Substitutions in a nanobody against a Spirochaetota (2Fe-2S)-binding protein

Target, a (2Fe-2S)-binding protein from Spirochaetota, possibly one domain of it: MPGITLTYVDGRRVEFEASPVVSVLVAAQRAGVALRHDCGGKAACGTCRVRVESGVTSPKTDRERHRLEAVGAGADERLACQARAGSDLRLAASLALGGPAVPGEPEGGRA

Starting nanobody, numbered sequentially along the chain: EVQLVESGGGLVQTGDSLRLSCAASGSDSIPISMAWFRQAPGKQRELVARVFLNGNTEYADFAKVRFTISRDTAKQTVYLQMSSLRPEDTAVYYCAVRIGLRDYWGQGTQVTVSS

A model of the two together, with the target as the first chain:
């Protein structure tokens, strides 16, 4: 089973099990790992963007490519809701887990 | 190497409250879950509560009303707030964390509830 190391924007890391048959996002959800996905995994928002630092991922679909272009993503970025692991992956989250949850709260990691 | 330090156990009376703490150290990766288990003499170790990095929680039926689990990810620490304690809660309470694919266990802290 491939393993994923995900580094958040604050530099902290989490490791979890992935599968070639579900997306990185679904694998994170199954493992209890936080990963931003404001649209619910529909390739509509781009908040699940990760930068692939190493490893093999599934090919991009046209839907994912168009969303990545729309949000100005870099060439090494994928939508975690669309990408599947083809090997062990090292990923970096492109966005912080959340914005302000209520007025006045500072932005920070969930946890 | 991963180390878990539990604290907060002790001898209390029926109806009292206790707060257990467990701090994890020795890994560059944050735990995907942190949990409390308990084991009374002659019984199997059983889950009390678990909290995941994404905020999801699981509680055993006996704990749902009286106990609250929480974590402070910056400190790598999990807490168990226990209220309305009963003699049947007497057990060794163990901290457990999952880092990557491995589970790590603390040495346990004794909780004794007298009538």
């Amino acid at each position: 089973m491939p393993g994923i190391t995900l580094t958040y924007v604050d530099g902290r890391r989490v490791e979890f099990e992935a599968s070639p048959v579900v997306s990185v996002l679904v694998a994170a959800q199954r493992a209890g790992v936080a990963l931003r996905h404001d649209c619910g995994g529909k390739a509509a928002c781009g908040t699940c963007r990760v930068r692939v630092e190493s490893g093999v991922t599934s090919p991009k679909t046209d839907r994912e490519r168009h969303r990545l272009e729309a949000v100005g993503a870099g060439a090494d970025e994928r939508l975690a809701c669309q990408a599947r692991a083809g090997s062990d992956l090292r990923l970096a989250a492109s966005l912080a887990l959340g914005g302000p949850a209520v007025p006045g709260e500072p932005e920070g990691g969930r946890a | 190497e991963v180390q878990l330090v539990e604290s907060g156990g002790g001898l209390v009376q029926t109806g009292d409250s206790l707060r257990l703490s467990c701090a994890a150290s020795g890994s560059d990766s944050i735990p995907i879950s942190m949990a409390w288990f308990r084991q009374a003499p002659g019984k199997q170790r059983e889950l009390v509560a678990r909290v995941f990095l994404n905020g999801n929680t699981e509680y055993a039926d006996f704990a749902k009303v009286r106990f609250t689990i929480s974590r402070d990810t910056a400190k790598q620490t999990v807490y168990l707030q226990m209220s309305s304690l009963r003699p049947e809660d007497t057990a060794v309470y163990y901290c457990a964390v999952r880092i990557g694919l491995r589970d790590y266990w603390g040495q346990g802290t004794q909780v004794t509830v007298s009538s």

All structures and binding effects here were computed, not measured, and may be mistaken.

Trial 1 made D28L, L53V and L101K in the starting nanobody, the first template, and computed binding went down. In CDR1, leucine gave up the salt bridge from D28 to target R13. In CDR2, V53 kept the backbone hydrogen bond to target G32 but lay against V33 instead of V14, while K101 in CDR3 still touched target E17. The lost charge pair was a plausible cost, though it was not tested alone.

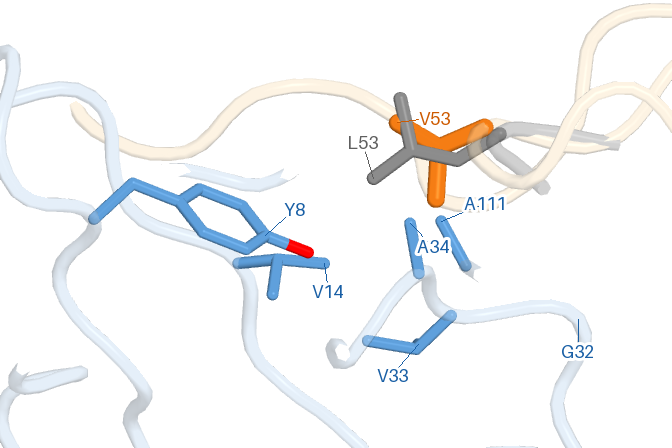
L53V near target V14, G32 and V33, with the old side chain gray, the new one orange and target residues blue. These views use one predicted model apiece and draw its polar contacts as dashes; the text follows the consensus of the predictions, so the two can differ.

Trial 2 combined I32A and L53F, and computed binding stayed about level, leaving the template unchanged. Alanine in CDR1 only grazed target V14 and V33, where isoleucine had rested. The larger F53 reached target Y8, V33 and A34 and kept its backbone bond to G32. Gains by the ring may have offset losses at the alanine.

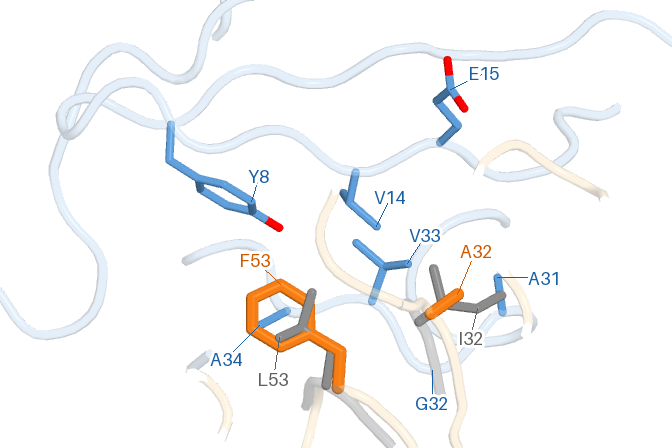
L53F and I32A with target Y8, V14, V33 and A34.

Trial 3, F52I with N54T, was strongly disfavored by the calculation. In the template, both CDR2 residues lay against target G32, and N54 also bonded to its backbone and touched A34. The variant could not be placed reliably on the target. Both replacements branch close to the main chain, which may have suited this close approach poorly.

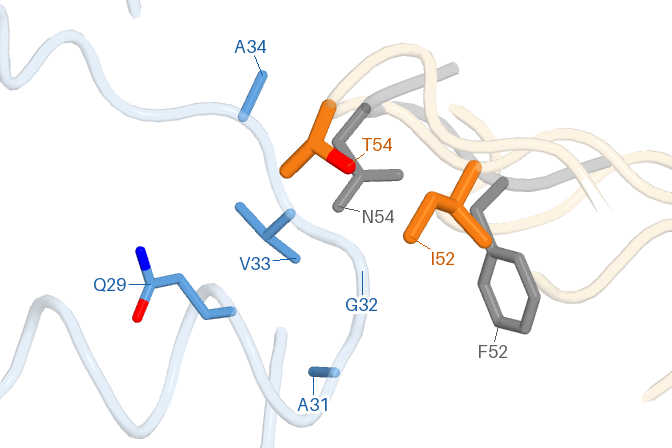
N54T and F52I beside target G32, V33 and A34.

In trial 4, I30P and G100D sent computed binding sharply down, and no dependable complex emerged. Binder I30 had made a backbone hydrogen bond to R13, on a target strand, and proline has no amide hydrogen to donate. Aspartate at CDR3 position 100 would also have brought negative charge near target E15. Either could have been responsible.

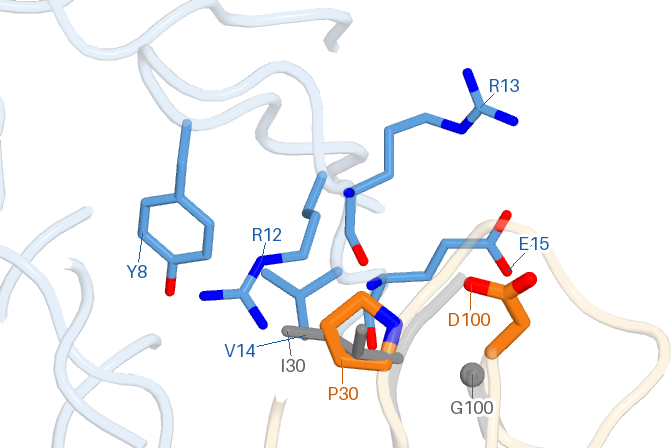
I30P and G100D laid onto the template's pose, near target R13, V14 and E15.

Trial 5 tested I30D alone, which was expected to be a weaker binder. The aspartate kept the backbone bond to target R13 and gained a salt bridge to R12, but lost isoleucine's contact with V14. A nonpolar side chain seemed worth more here than a charge pair, perhaps because a carboxylate is costly to strip of water.

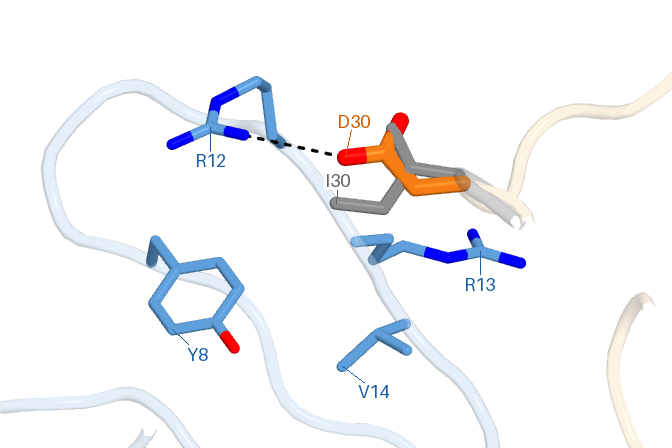
I30D with target R12, R13 and V14.

With G100R in trial 6, computed binding hardly moved, and the substitution was not kept. Arginine lay against target E15, which glycine had only brushed, and binder L101 gained contact with target F16. No salt bridge appeared despite the opposite charges. The position evidently had room for a long side chain without rewarding it.

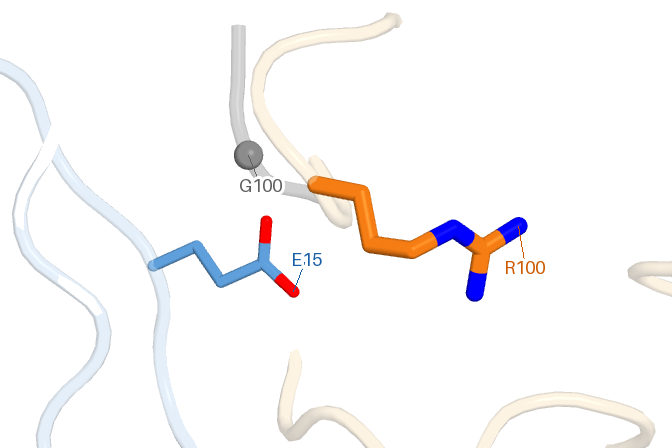
G100R next to target E15.

The calculation disfavored trial 7, made of S29D, S33A and I99A. Binder S29 had hydrogen-bonded to target E15. Aspartate formed a salt bridge with target R13 instead, but sat close to the like charge of E15, and that repulsion may have outweighed the gain. Binder positions 33 and 99 had no lasting target contact before or after, though they could have affected loop shape.

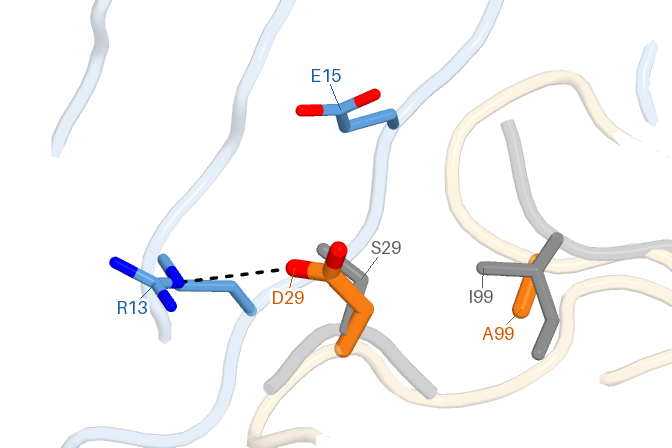
S29D and I99A, with target R13 and E15.

Trial 8 paired S29D with I30V and was expected to be a much weaker binder. No trustworthy pose was found. The acid would again have faced target E15, while valine shortened the side chain that had touched V14. The contacts did not explain why the drop exceeded that of trial 7.

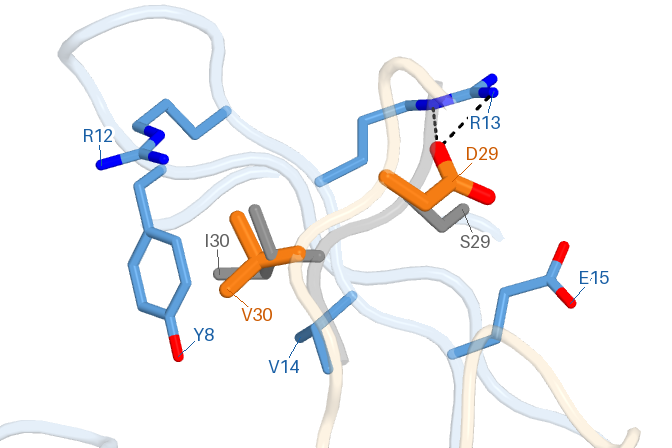
I30V and S29D along target R12, R13, V14 and E15.

Trial 9 introduced D28P, I30T and F52Y, and computed binding fell. Proline lost the salt bridge to target R13. T30 kept its backbone bond and added another hydrogen bond to the R13 main chain, but no longer rested against V14. Y52 met target G32 as phenylalanine had, so the visible losses were in CDR1.

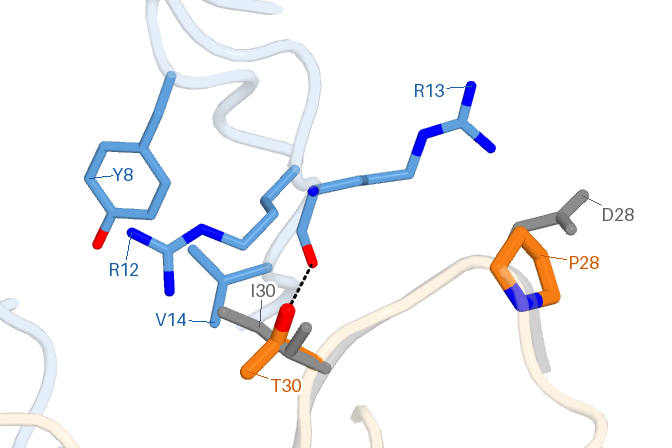
I30T and D28P near target R13 and V14.

N54M, alone in trial 10, was heavily disfavored by the calculation and left the complex without a reliable pose. Asparagine had fitted against G32 and A34 in a target loop. Its hydrogen bond came from the main chain, so methionine could in principle have kept it. Asparagine's compact shape, or its tolerance of unusual backbone angles, may have been what mattered.

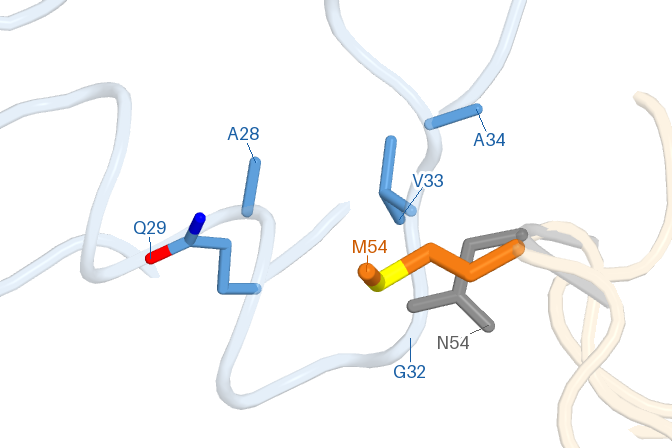
N54M at target G32, V33 and A34.

Trial 11 made S29L, and computed binding went up. Leucine gave up serine's hydrogen bond to target E15 but spread along R13, V14 and E15. Its neighbors shifted too: binder I30 and I32 left target V14, the former reaching Y8 and R13 and the latter F16. Even charged residues have nonpolar stems, and covering these probably repaid the lost bond. This variant became the template.

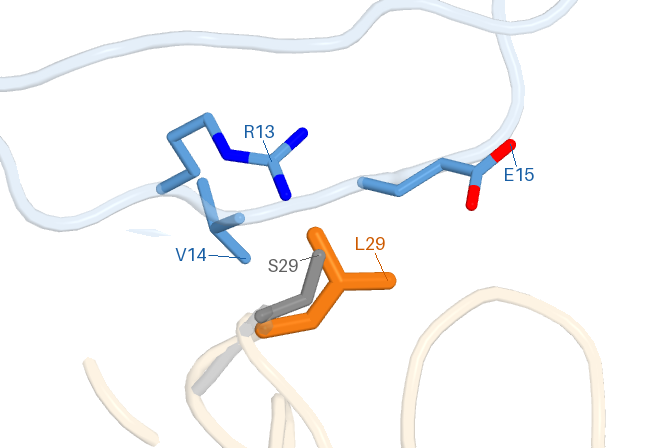
S29L alongside target R13, V14 and E15.

In trial 12, G100D took computed binding far below that of the new template, with no credible pose. Glycine had sat just within reach of target E15. Since arginine had been tolerated here, repulsion between the acids was a likelier cause than bulk. This substitution could also have accounted for trial 4, leaving the effect of I30P unresolved.

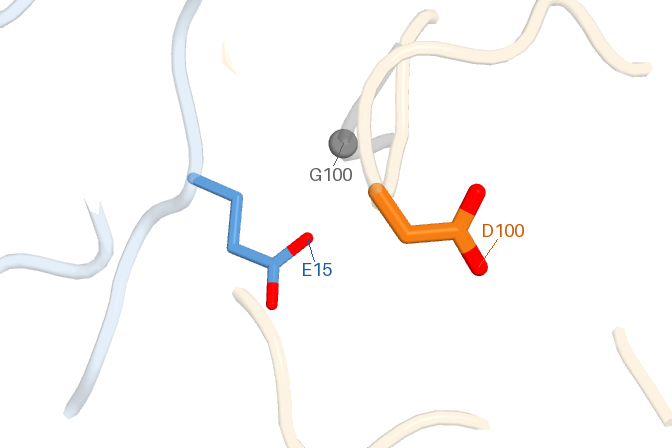
G100D next to target E15.

Trial 13, D28I with N54T, was expected to bind much more weakly. Isoleucine lost the salt bridge to target R13, and binder L29 slipped off target E15. T54 kept the backbone bond to target G32 and the contacts with G32 and A34, and added V33. A retained or even broader set of CDR2 contacts was thus no assurance of a good outcome, and the two substitutions could not be separated.

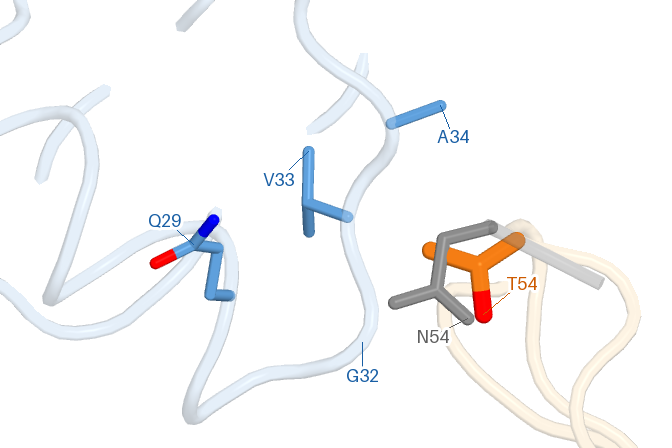
N54T with target G32, V33 and A34.

Computed binding declined with L53S and G100A in trial 14. Serine added a hydrogen bond to the main chain of target G32 but gave up leucine's contacts with V14 and A111. A100 stayed at the fringe of target E15, and binder L29 lost touch with that residue. As with valine in trial 1, a smaller residue at position 53 may have left too much surface uncovered.

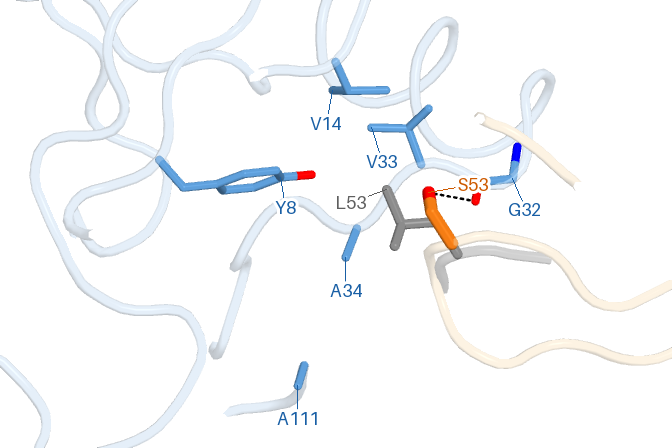
L53S among target V14, G32 and A111.

Trial 15 made L29G, which the calculation strongly disfavored. Glycine removed the side chain that had covered target R13, V14 and E15, and the nanobody could no longer be positioned with confidence. Lost packing and a more flexible CDR1 were both reasonable explanations.

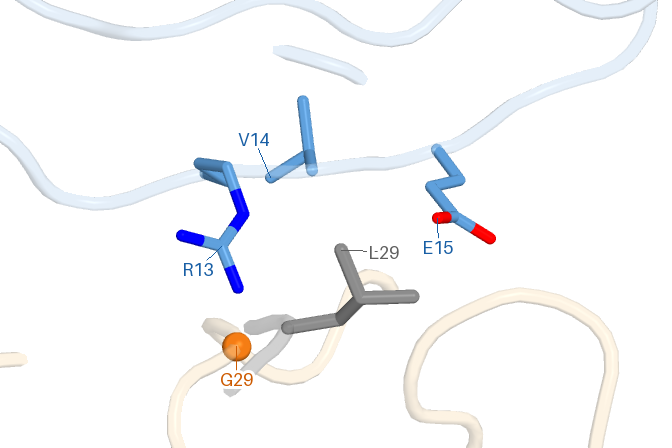
L29G beside target R13, V14 and E15.

Trial 16 combined D28Y, I30D and L101K, and computed binding dropped steeply, with no settled pose. The template residues had supplied the salt bridge to target R13, nonpolar contact with Y8, R12 and R13, and contact with F16, respectively. I30D had already been unfavorable alone, but its share of this larger drop was unknown.

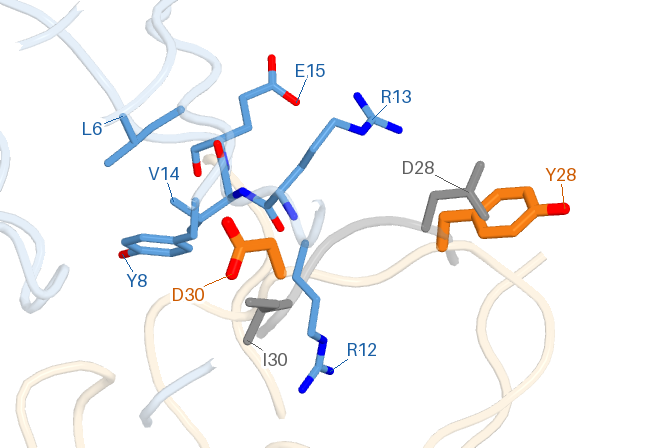
I30D and D28Y laid onto the template's pose, near target Y8, R12 and R13.

F52H with N54S, in trial 17, was expected to give a weaker binder. Histidine still lay against target G32. Serine kept the backbone bond and added a hydrogen bond to the G32 main chain, but lost A34, while binder I32 moved from target F16 to V14. Once again, an extra hydrogen bond did not make up for the other changes.

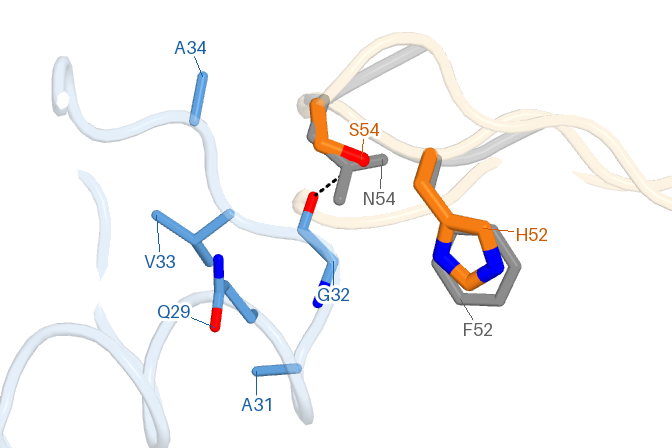
N54S and F52H around target G32 and A34.

Trial 18 brought together I30V, I32V and L101F and was favored by the calculation. V30 kept the backbone bond to target R13 and contact with R12 and R13, losing Y8. Binder V32 held target V33 but let go of F16. F101 stretched across target E15, F16 and E17, where the template's leucine had touched only F16. The broad ring was a plausible source of the gain, though it was not isolated. All three were carried into the template, and I30V, seen earlier in trial 8, proved acceptable in this setting.

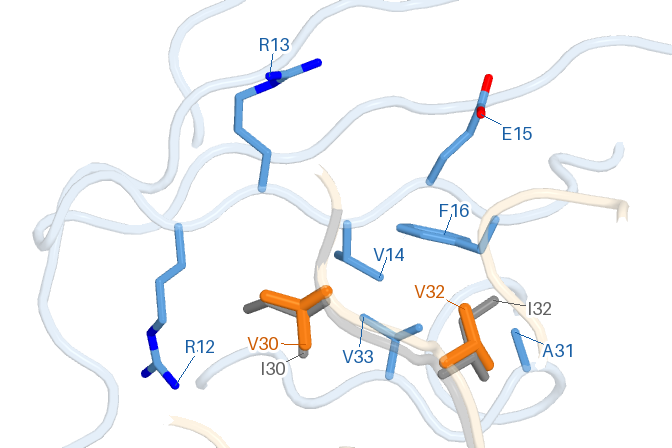
I32V and I30V with target R12, R13, F16 and V33.

In trial 19, L53H and D103T raised computed binding, and both were kept. Histidine retained the backbone bond to target G32 and contact with Y8 and V33, traded V14 for A34, and hydrogen-bonded to the A34 main chain. Binder framework residue T73 also gained a hydrogen bond to target R12. A ring able both to pack and to bond seemed to suit this loop. CDR3 position 103 had no steady target contact either way, but an effect of removing its charge could not be excluded.

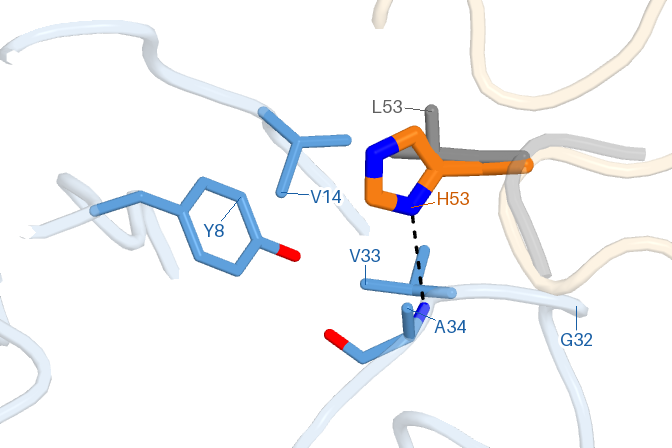
L53H with target Y8, G32, V33 and A34.

The best design overall carried S29L, I30V, I32V, L53H, L101F and D103T. It had a confidently modelled interface and was expected to be a much stronger binder than the starting nanobody.

Final sequence: EVQLVESGGGLVQTGDSLRLSCAASGSDLVPVSMAWFRQAPGKQRELVARVFHNGNTEYADFAKVRFTISRDTAKQTVYLQMSSLRPEDTAVYYCAVRIGFRTYWGQGTQVTVSS

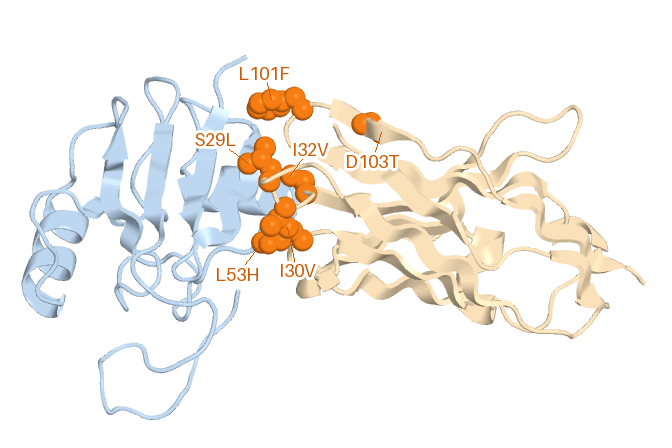
The final complex, with the target pale blue, the binder pale orange and side chains that differ from the start as orange spheres.

Along the target strand from R12 to E17, the predictions favored nonpolar cover around a backbone hydrogen bond from binder position 30 to R13. That meant leucine at 29, valine or isoleucine at 30 and 32, and phenylalanine at 101, the last supported only in combination. At the target loop from G32 to A34, they favored keeping F52 and N54, with a sizeable residue at 53. Histidine appeared in the best design, where both 53 and 54 bonded to the G32 backbone.

The predictions disfavored acids near target E15, at binder position 100 and probably 29, as well as glycine at 29 and aspartate at 30. Every variant that replaced N54 or put a smaller residue at 53 lost ground. So did every variant that replaced D28, although it was never changed alone and its salt bridge was not among the final contacts. Added salt bridges or hydrogen bonds were generally not favored when they came at the cost of nonpolar contact.